Q: What surface of the target does the binder cover?

A: The target is a chemotaxis protein from Bradyrhizobium, and the binder, a nanobody, covers a patch made mostly of loops, with short stretches of helix and strand. Every structure and outcome here comes from computation, not experiment.

Q: The target sequence is: MMSKFFVAGTFALASMPAVIAQQQYGNAIEARAMLERVVAGIEADPGETISQINKGDPKFSDRDLYPTCAGPDGKMVANPNPARLGIVQKDSKDASGKPYGEELARAQEGVVTEVSFLSPRPGADKTPVQKTAFVTKISGYICLVGYAP

The starting nanobody is: QVQLVESGGGLVQAGGSLRLSCAASERIENFWFMGWFRQAPGKEREFVAAISTRGGFTDYADSVKGRFTISRDNNKNTISLQMNSLKPEDTAVYYCAASDDFFWSPSVNLFDHWGQGTQVTVSS

Predicted starting complex, target first:
């Protein structure tokens, strides 16, 4: 029994602090934390925050997590895909036709809500899954960070 | 390299009908959306109609709602645009387009692949 107990101490060798690989995709906690960084940035300096998002600054780019924002005129001003800049955010739909852009437009100052839509996961498999975004309004900007559960 | 080839354009009298077709060089399921845009002389290219390559989503510009119908045939790698009750204001070059973006917006910027266009002329 002692050798089985000290061979279970082989667990202690396997329990050497291993660098655990960060998960491939961002989760809800990380997405919400990124949105809080966006809120703080927009409150301090909207122009700089938008520039950082569009340049892929590490504060606003983490694996598959990124923010998007529409300005007070309802047009997208922040998105890492430059093709999306200037699009009217409230008109956005997913491939199923869900008008999630209209749901985003209902955001209220300082209130975080969730909006869901279909999206493929990052990678080769294009099968859509339910994506959830935390959305809020800050100084007239509507910003969101989405994650795929 | 994706190729999109339009056909079915021509001259028609006001109130008439035309059917445009667009053949893709690969399976249309490789895109999320396909659609039609048009450009009249001296104007910018404008959205006409779009269809998802999977499922039943369609969208139309307000100016064509109720007159135009977009459809797809995935087995033939084609989309079509049935144009009824044509008006002189519908005169334009019609372009087939395809988008790799999952999220729909009627913006030219989101379409990655374009055909060479087919002329539609509606005489009064």
């Amino acid at each position: 029994m002692m050798s089985k107990f000290f061979v279970a101490g082989t667990f202690a060798l396997a329990s050497m602090p291993a660098v655990i690989a960060q998960q491939q995709y961002g989760n809800a906690i990380e997405a919400r934390a990124m949105l809080e960084r966006v809120v703080a940035g927009i409150e301090a300096d909207p122009g700089e925050t938008i520039s950082q998002i569009n340049k892929g600054d590490p504060k606003f780019s983490d694996r598959d997590l990124y923010p998007t924002c529409a300005g007070p005129d309802g047009k997208m001003v922040a998105n890492p895909n430059p093709a999306r800049l200037g699009i009217v955010q409230k008109d956005s739909k997913d491939a199923s036709g869900k008008p999630y852009g209209e749901e985003l437009a209902r955001a209220q100052e300082g209130v975080v809500t969730e909006v869901s839509f279909l999206s493929p996961r990052p990678g080769a498999d294009k099968t859509p899954v339910q994506k959830t975004a935390f959305v809020t309004k800050i100084s007239g900007y509507i910003c969101l960070v989405g994650y795929a559960p | 390299q994706v190729q999109l080839v339009e056909s079915g354009g021509g001259l028609v009298q006001a109130g008439g009908s035309l059917r445009l077709s667009c053949a893709a060089s690969e399976r249309i399921e490789n895109f999320w959306f396909m659609g039609w845009f048009r450009q009249a002389p001296g104007k910018e290219r404008e959205f006409v109609a779009a269809i998802s390559t999977r499922g039943g989503f369609t969208d139309y510009a307000d100016s064509v709602k109720g007159r135009f119908t977009i459809s797809r045939d995935n087995n033939k790698n084609t989309i079509s645009l049935q144009m009824n009750s044509l008006k002189p204001e519908d005169t334009a070059v019609y372009y087939c387009a395809a988008s790799d973006d999952f999220f729909w917006s009627p913006s030219v910027n989101l379409f990655d692949h374009w055909g060479q266009g087919t002329q539609v002329t509606v005489s009064s």

Numbering each chain sequentially, without an antibody scheme, how do they meet?

A: The binder's CDR3 loop lies across target Arg84, Ile87, Lys93 to Ala95 and Phe117 to Pro120. CDR1 adds Trp32 and Phe33 to the interface, and CDR2 adds Phe57.

Q: What happens with phenylalanine in place of Leu110, in CDR3?

A: The design ranks far lower than the start. Leucine rests against target Ala83, Arg84 and Ile87, whereas the variant has no reliable predicted pose. The ring may be too bulky there.

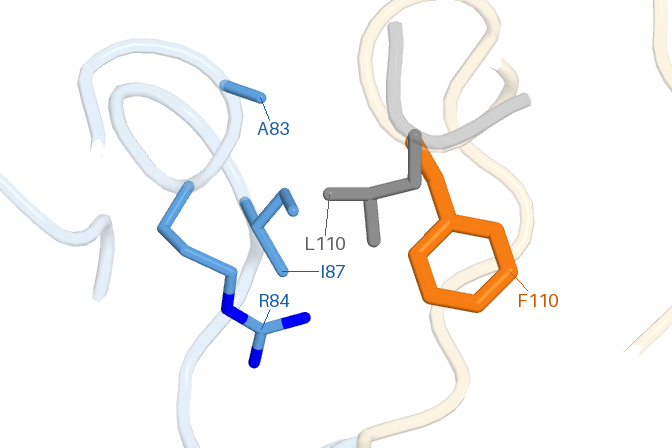
Phenylalanine (orange) in place of Leu110 (gray), with target Ala83, Arg84 and Ile87 (blue). Dashes in these pictures mark polar contacts in a single prediction; the text goes by what most predictions agree on, which may be fewer bonds.

Q: And isoleucine in place of Ser105, in the same loop?

A: It also ranks far lower. Serine sits against target Ile87, and with isoleucine the binder cannot be placed with confidence. A branched hydrocarbon may suit this spot poorly, despite the nonpolar neighbor.

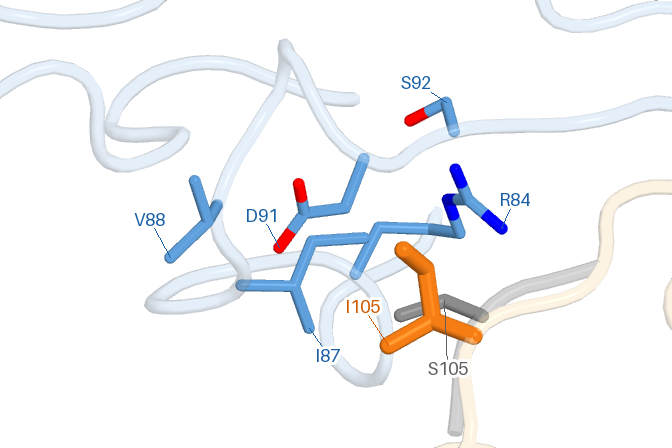
Isoleucine in place of Ser105, with target Ile87, Val88, Asp91 and Ser92.

Q: What about phenylalanine in place of Trp104, next door?

A: This ranks higher and becomes the incumbent, the design that further edits build on. The backbone hydrogen bond with target Lys93 survives, though packing against it goes, and binder Asn109 gains a hydrogen bond to the backbone of target Leu85. The smaller ring may let CDR3 settle differently.

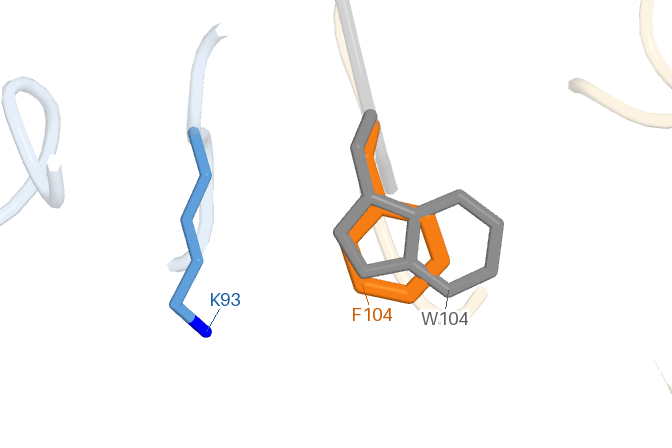
Phenylalanine in place of Trp104, with target Lys93.

Q: How does leucine in place of Ser105 fare?

A: It ranks far lower than the incumbent. Serine only grazes target Ile87, Val88 and Asp91, yet leucine leaves no dependable pose. As with isoleucine, greasy bulk seems unwelcome here.

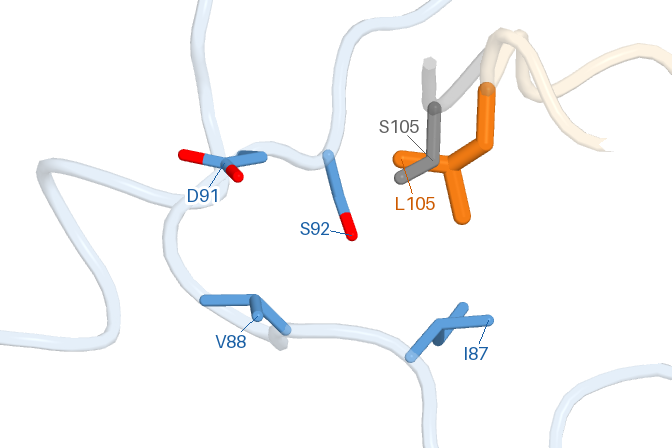
Leucine in place of Ser105, with target Ile87, Val88, Asp91 and Ser92.

Q: And lysine in place of Phe104?

A: That design ranks far lower. Phenylalanine makes a backbone hydrogen bond with target Lys93, while the variant's placement is uncertain. Lysine has the same backbone, so a positive charge near Lys93 or the missing ring may be responsible.

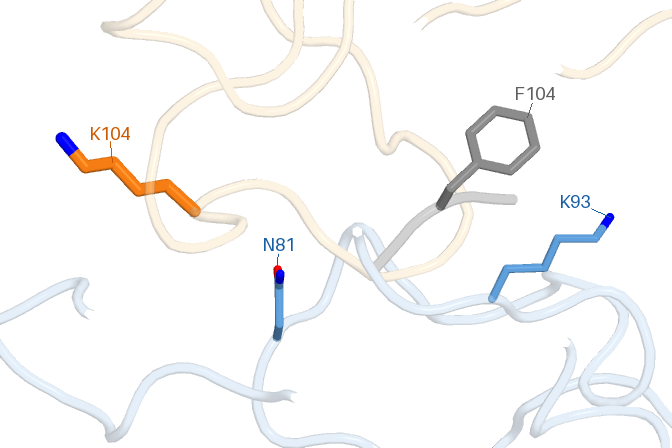
Lysine in place of Phe104, laid onto the earlier design's pose, with target Asn81 and Lys93.

Q: What does leucine in place of Phe102, also in CDR3, do?

A: It ranks far lower. The ring lies against target Asp94, Ala95, Leu118, Ser119, Pro120 and Pro128. Leucine yields no trustworthy pose, perhaps because its branched shape fits this surface poorly.

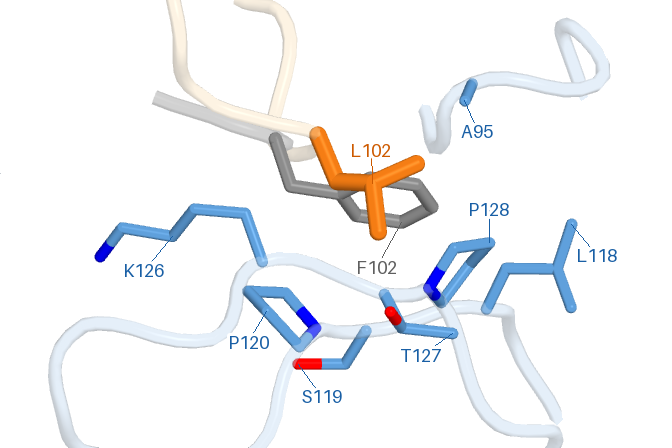
Leucine in place of Phe102, with target Ala95, Leu118, Ser119, Pro120 and Pro128.

Q: Suppose there is lysine in place of both Ser52 in CDR2 and Asn109 in CDR3?

A: The pair ranks far lower. Ser52 brushes target Ala95, and Asn109 bonds to the backbone of target Leu85. The variant has no convincing pose, and this design cannot separate the edits' effects.

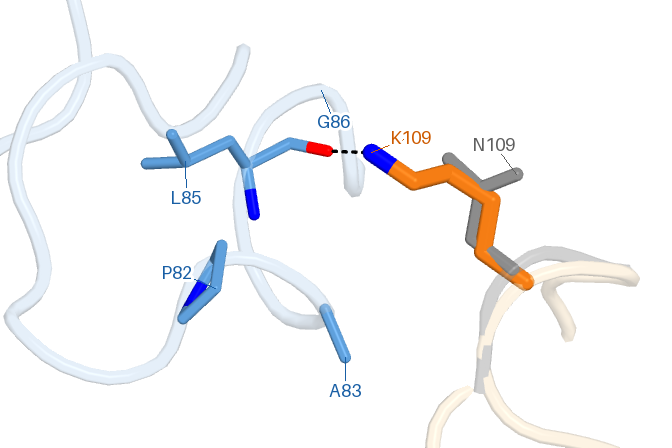
Lysine in place of Asn109, with target Pro82, Ala83, Leu85 and Gly86.

Q: What about asparagine in place of Ser105?

A: It ranks far higher and is the new incumbent. Where serine only skims the target, asparagine packs against Ile87 and hydrogen-bonds to Ser92 and the Val88 backbone. Its amide plausibly satisfies polar groups that leucine and isoleucine cannot. Binder Phe103 gains contact with target Ile87 and Ser92, and binder Pro106 with target Asp91, while binder Phe102 loses target Asp94, Ala95 and Leu118.

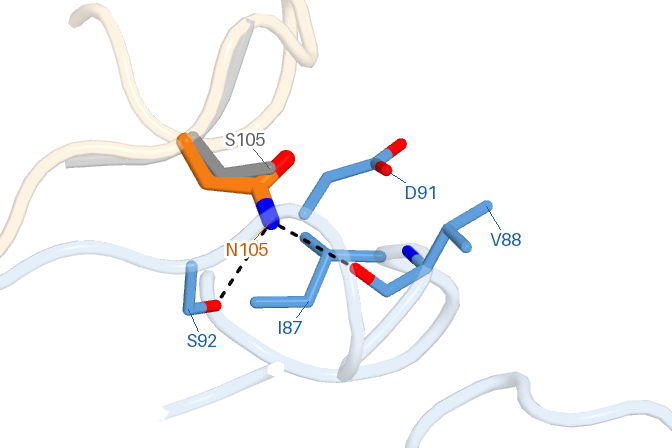
Asparagine in place of Ser105, with target Ile87, Val88, Asp91 and Ser92.

Q: In CDR1, what comes of glutamate in place of Trp32?

A: The result ranks far lower. Tryptophan covers target Ala95, Lys126 and Pro128, whereas glutamate scarcely reaches Ala95. Binder Phe102 recovers some packing, but Phe103 loses target Ile87 and Ser92. This patch appears to favor a broad ring over a charge, even with Lys126 nearby.

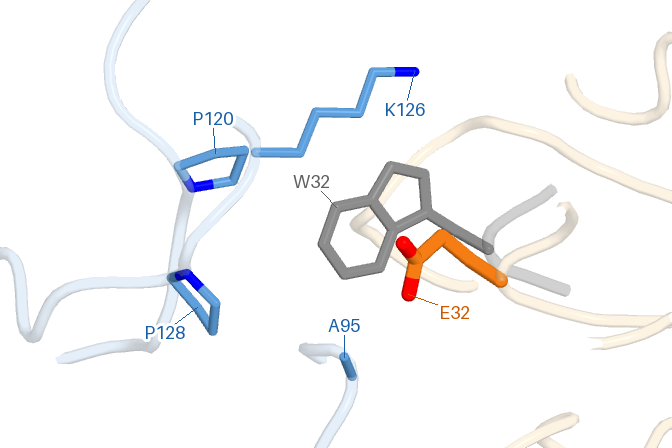
Glutamate in place of Trp32, with target Ala95, Pro120, Lys126 and Pro128.

Q: And isoleucine in place of the neighboring Phe33?

A: It ranks lower. Both side chains touch target Ala95, and binder Phe102 even gains a backbone hydrogen bond with that residue, so the contacts do not explain the drop.

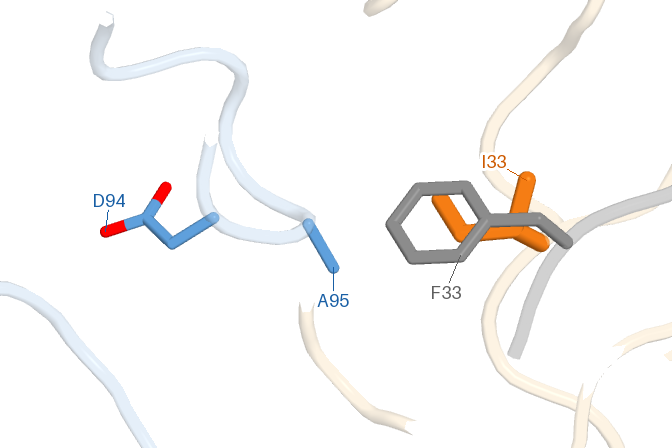
Isoleucine in place of Phe33, with target Asp94 and Ala95.

Q: How does lysine in place of Asn109 do alone?

A: It ranks about level with the incumbent and is not kept. Either residue hydrogen-bonds to the backbone of target Leu85. That casts suspicion on binder Lys52 in the earlier pair, although the incumbent has since changed.

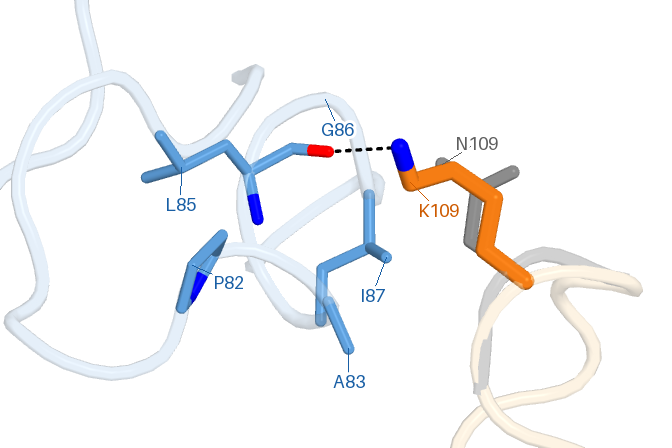
Lysine in place of Asn109, with target Ala83, Leu85, Gly86 and Ile87.

Q: What about proline in place of Phe102?

A: The rank is essentially unchanged, and phenylalanine stays. Of the ring's target partners, Arg84, Ser119 and Pro120, proline keeps only Pro120. Binder Phe103 moves from target Ile87 and Ser92 to Phe117 and Ser119, and binder Asn30 gains a backbone hydrogen bond to target Lys126. These shifts may offset the loss of the ring.

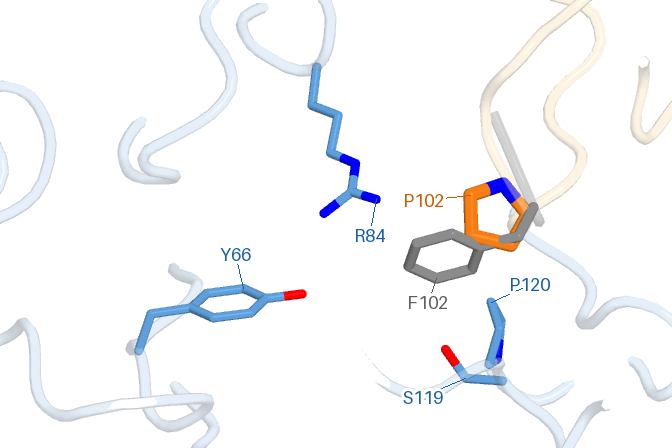
Proline in place of Phe102, with target Tyr66, Arg84, Ser119 and Pro120.

Q: And tyrosine in place of Asn109?

A: This one ranks lower. The hydrogen bond to target Leu85 gives way to a glancing contact with target Ala83. Since lysine keeps both bond and rank, the bond probably matters.

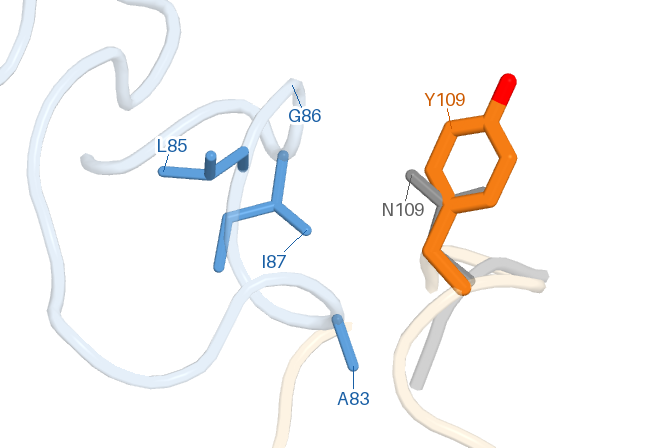
Tyrosine in place of Asn109, with target Ala83, Leu85, Gly86 and Ile87.

Q: What of serine in place of Asn105, with isoleucine in place of Leu110?

A: Together they rank lower. Serine still meets target Ile87 but lacks the hydrogen bonds to Val88 and Ser92, and isoleucine hardly reaches target Arg84, which leucine lies against. Binder Phe102 regains target Asp94 and Ala95, while Phe103 loses target Ile87 and Ser92. Either edit could contribute.

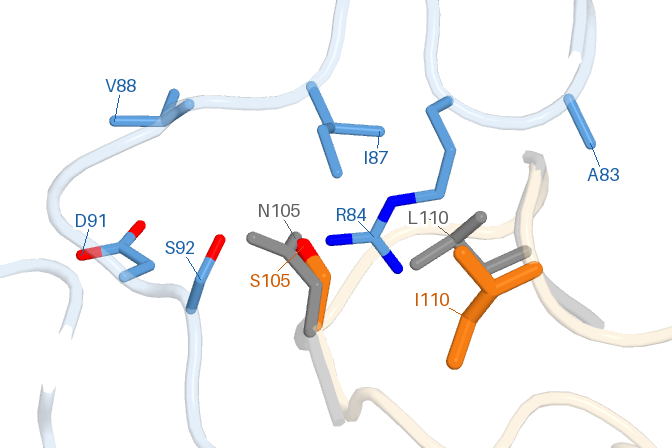
Serine in place of Asn105 and isoleucine in place of Leu110, with target Arg84, Ile87, Val88 and Ser92.

Q: How about aspartate in place of Phe102, with leucine in place of Phe103?

A: The design ranks higher and takes over as incumbent. Aspartate keeps contact with target Pro120, and replaces the ring's packing with a salt bridge to Arg84 and a hydrogen bond to Ser119. Leucine preserves contact with target Arg84, Ile87 and Ser92. Binder Asp101 gains a hydrogen bond to target Asn81, while binder Pro106 leaves target Asp91. Charge pairing is a plausible reason, but neither edit is tested alone.

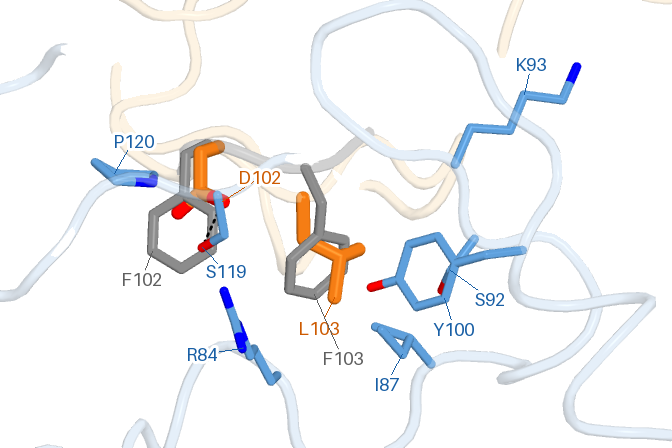
Aspartate in place of Phe102 and leucine in place of Phe103, with target Arg84, Ile87, Ser92, Ser119 and Pro120.

Q: And lysine in place of both Trp32 and Asn105?

A: That ranks far lower, and the binder adopts a different pose. Tryptophan's packing against target Ala95, Pro120, Lys126 and Pro128 disappears, with Lys32 finding no stable partner. Lys105 loses asparagine's contacts and merely brushes target Lys55, Gly56 and Ser61. Both edits remove apparent anchors, so neither takes sole blame.

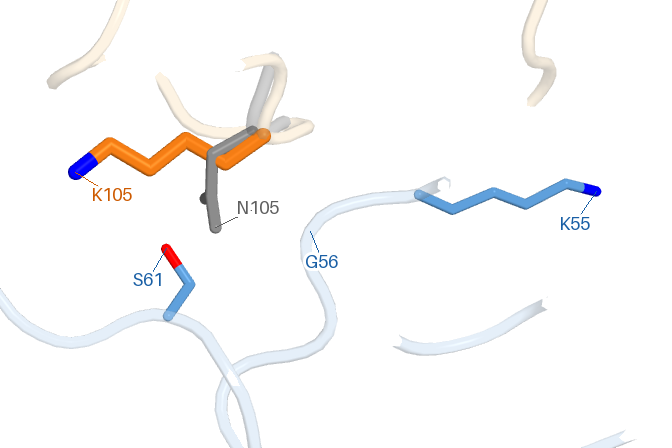
Lysine in place of Asn105, with the old binder laid onto the new pose, beside target Lys55, Gly56 and Ser61.

Q: Which design is best overall?

A: The one carrying Asp102, Leu103, Phe104 and Asn105, which ranks far higher than the start and has a confidently predicted interface. Its sequence is: QVQLVESGGGLVQAGGSLRLSCAASERIENFWFMGWFRQAPGKEREFVAAISTRGGFTDYADSVKGRFTISRDNNKNTISLQMNSLKPEDTAVYYCAASDDDLFNPSVNLFDHWGQGTQVTVSS

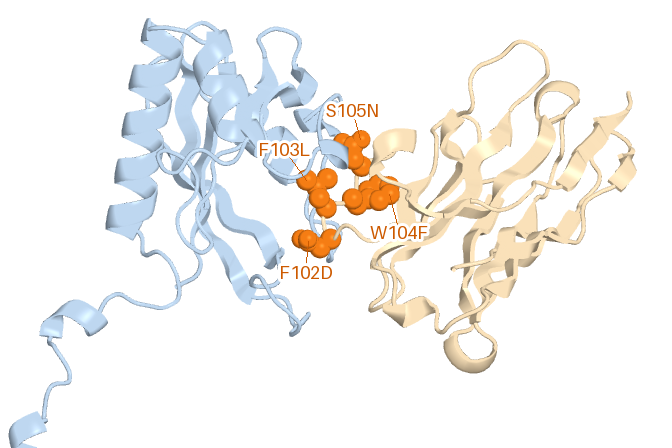
The whole final complex, with the target pale blue, the binder pale orange and side chains that differ from the start as orange spheres.

Q: So what does this target want from a binder?

A: The predictions favor a CDR3 that matches the target's polar groups. The clearest case is asparagine at 105, bonding to target Val88 and Ser92. Aspartates at 101 and 102 pair with target Arg84, and leucines at 103 and 110 cover Arg84 and Ile87, though the edits at 102 and 103 are supported only together. Position 104 does best with phenylalanine, its backbone bonded to target Lys93, and 109 suits a side chain able to bond to target Leu85.

Outside CDR3, they favor aromatics at 32 and 33, around target Ala95. Binder Phe57 packs against target Lys93 and binder Asp59 forms a salt bridge with it, though no edit tests them. The predictions argue against branched hydrocarbons at 105, lysine at 104, leucine at 102, glutamate at 32, isoleucine at 33, and aromatic rings at 109 or 110.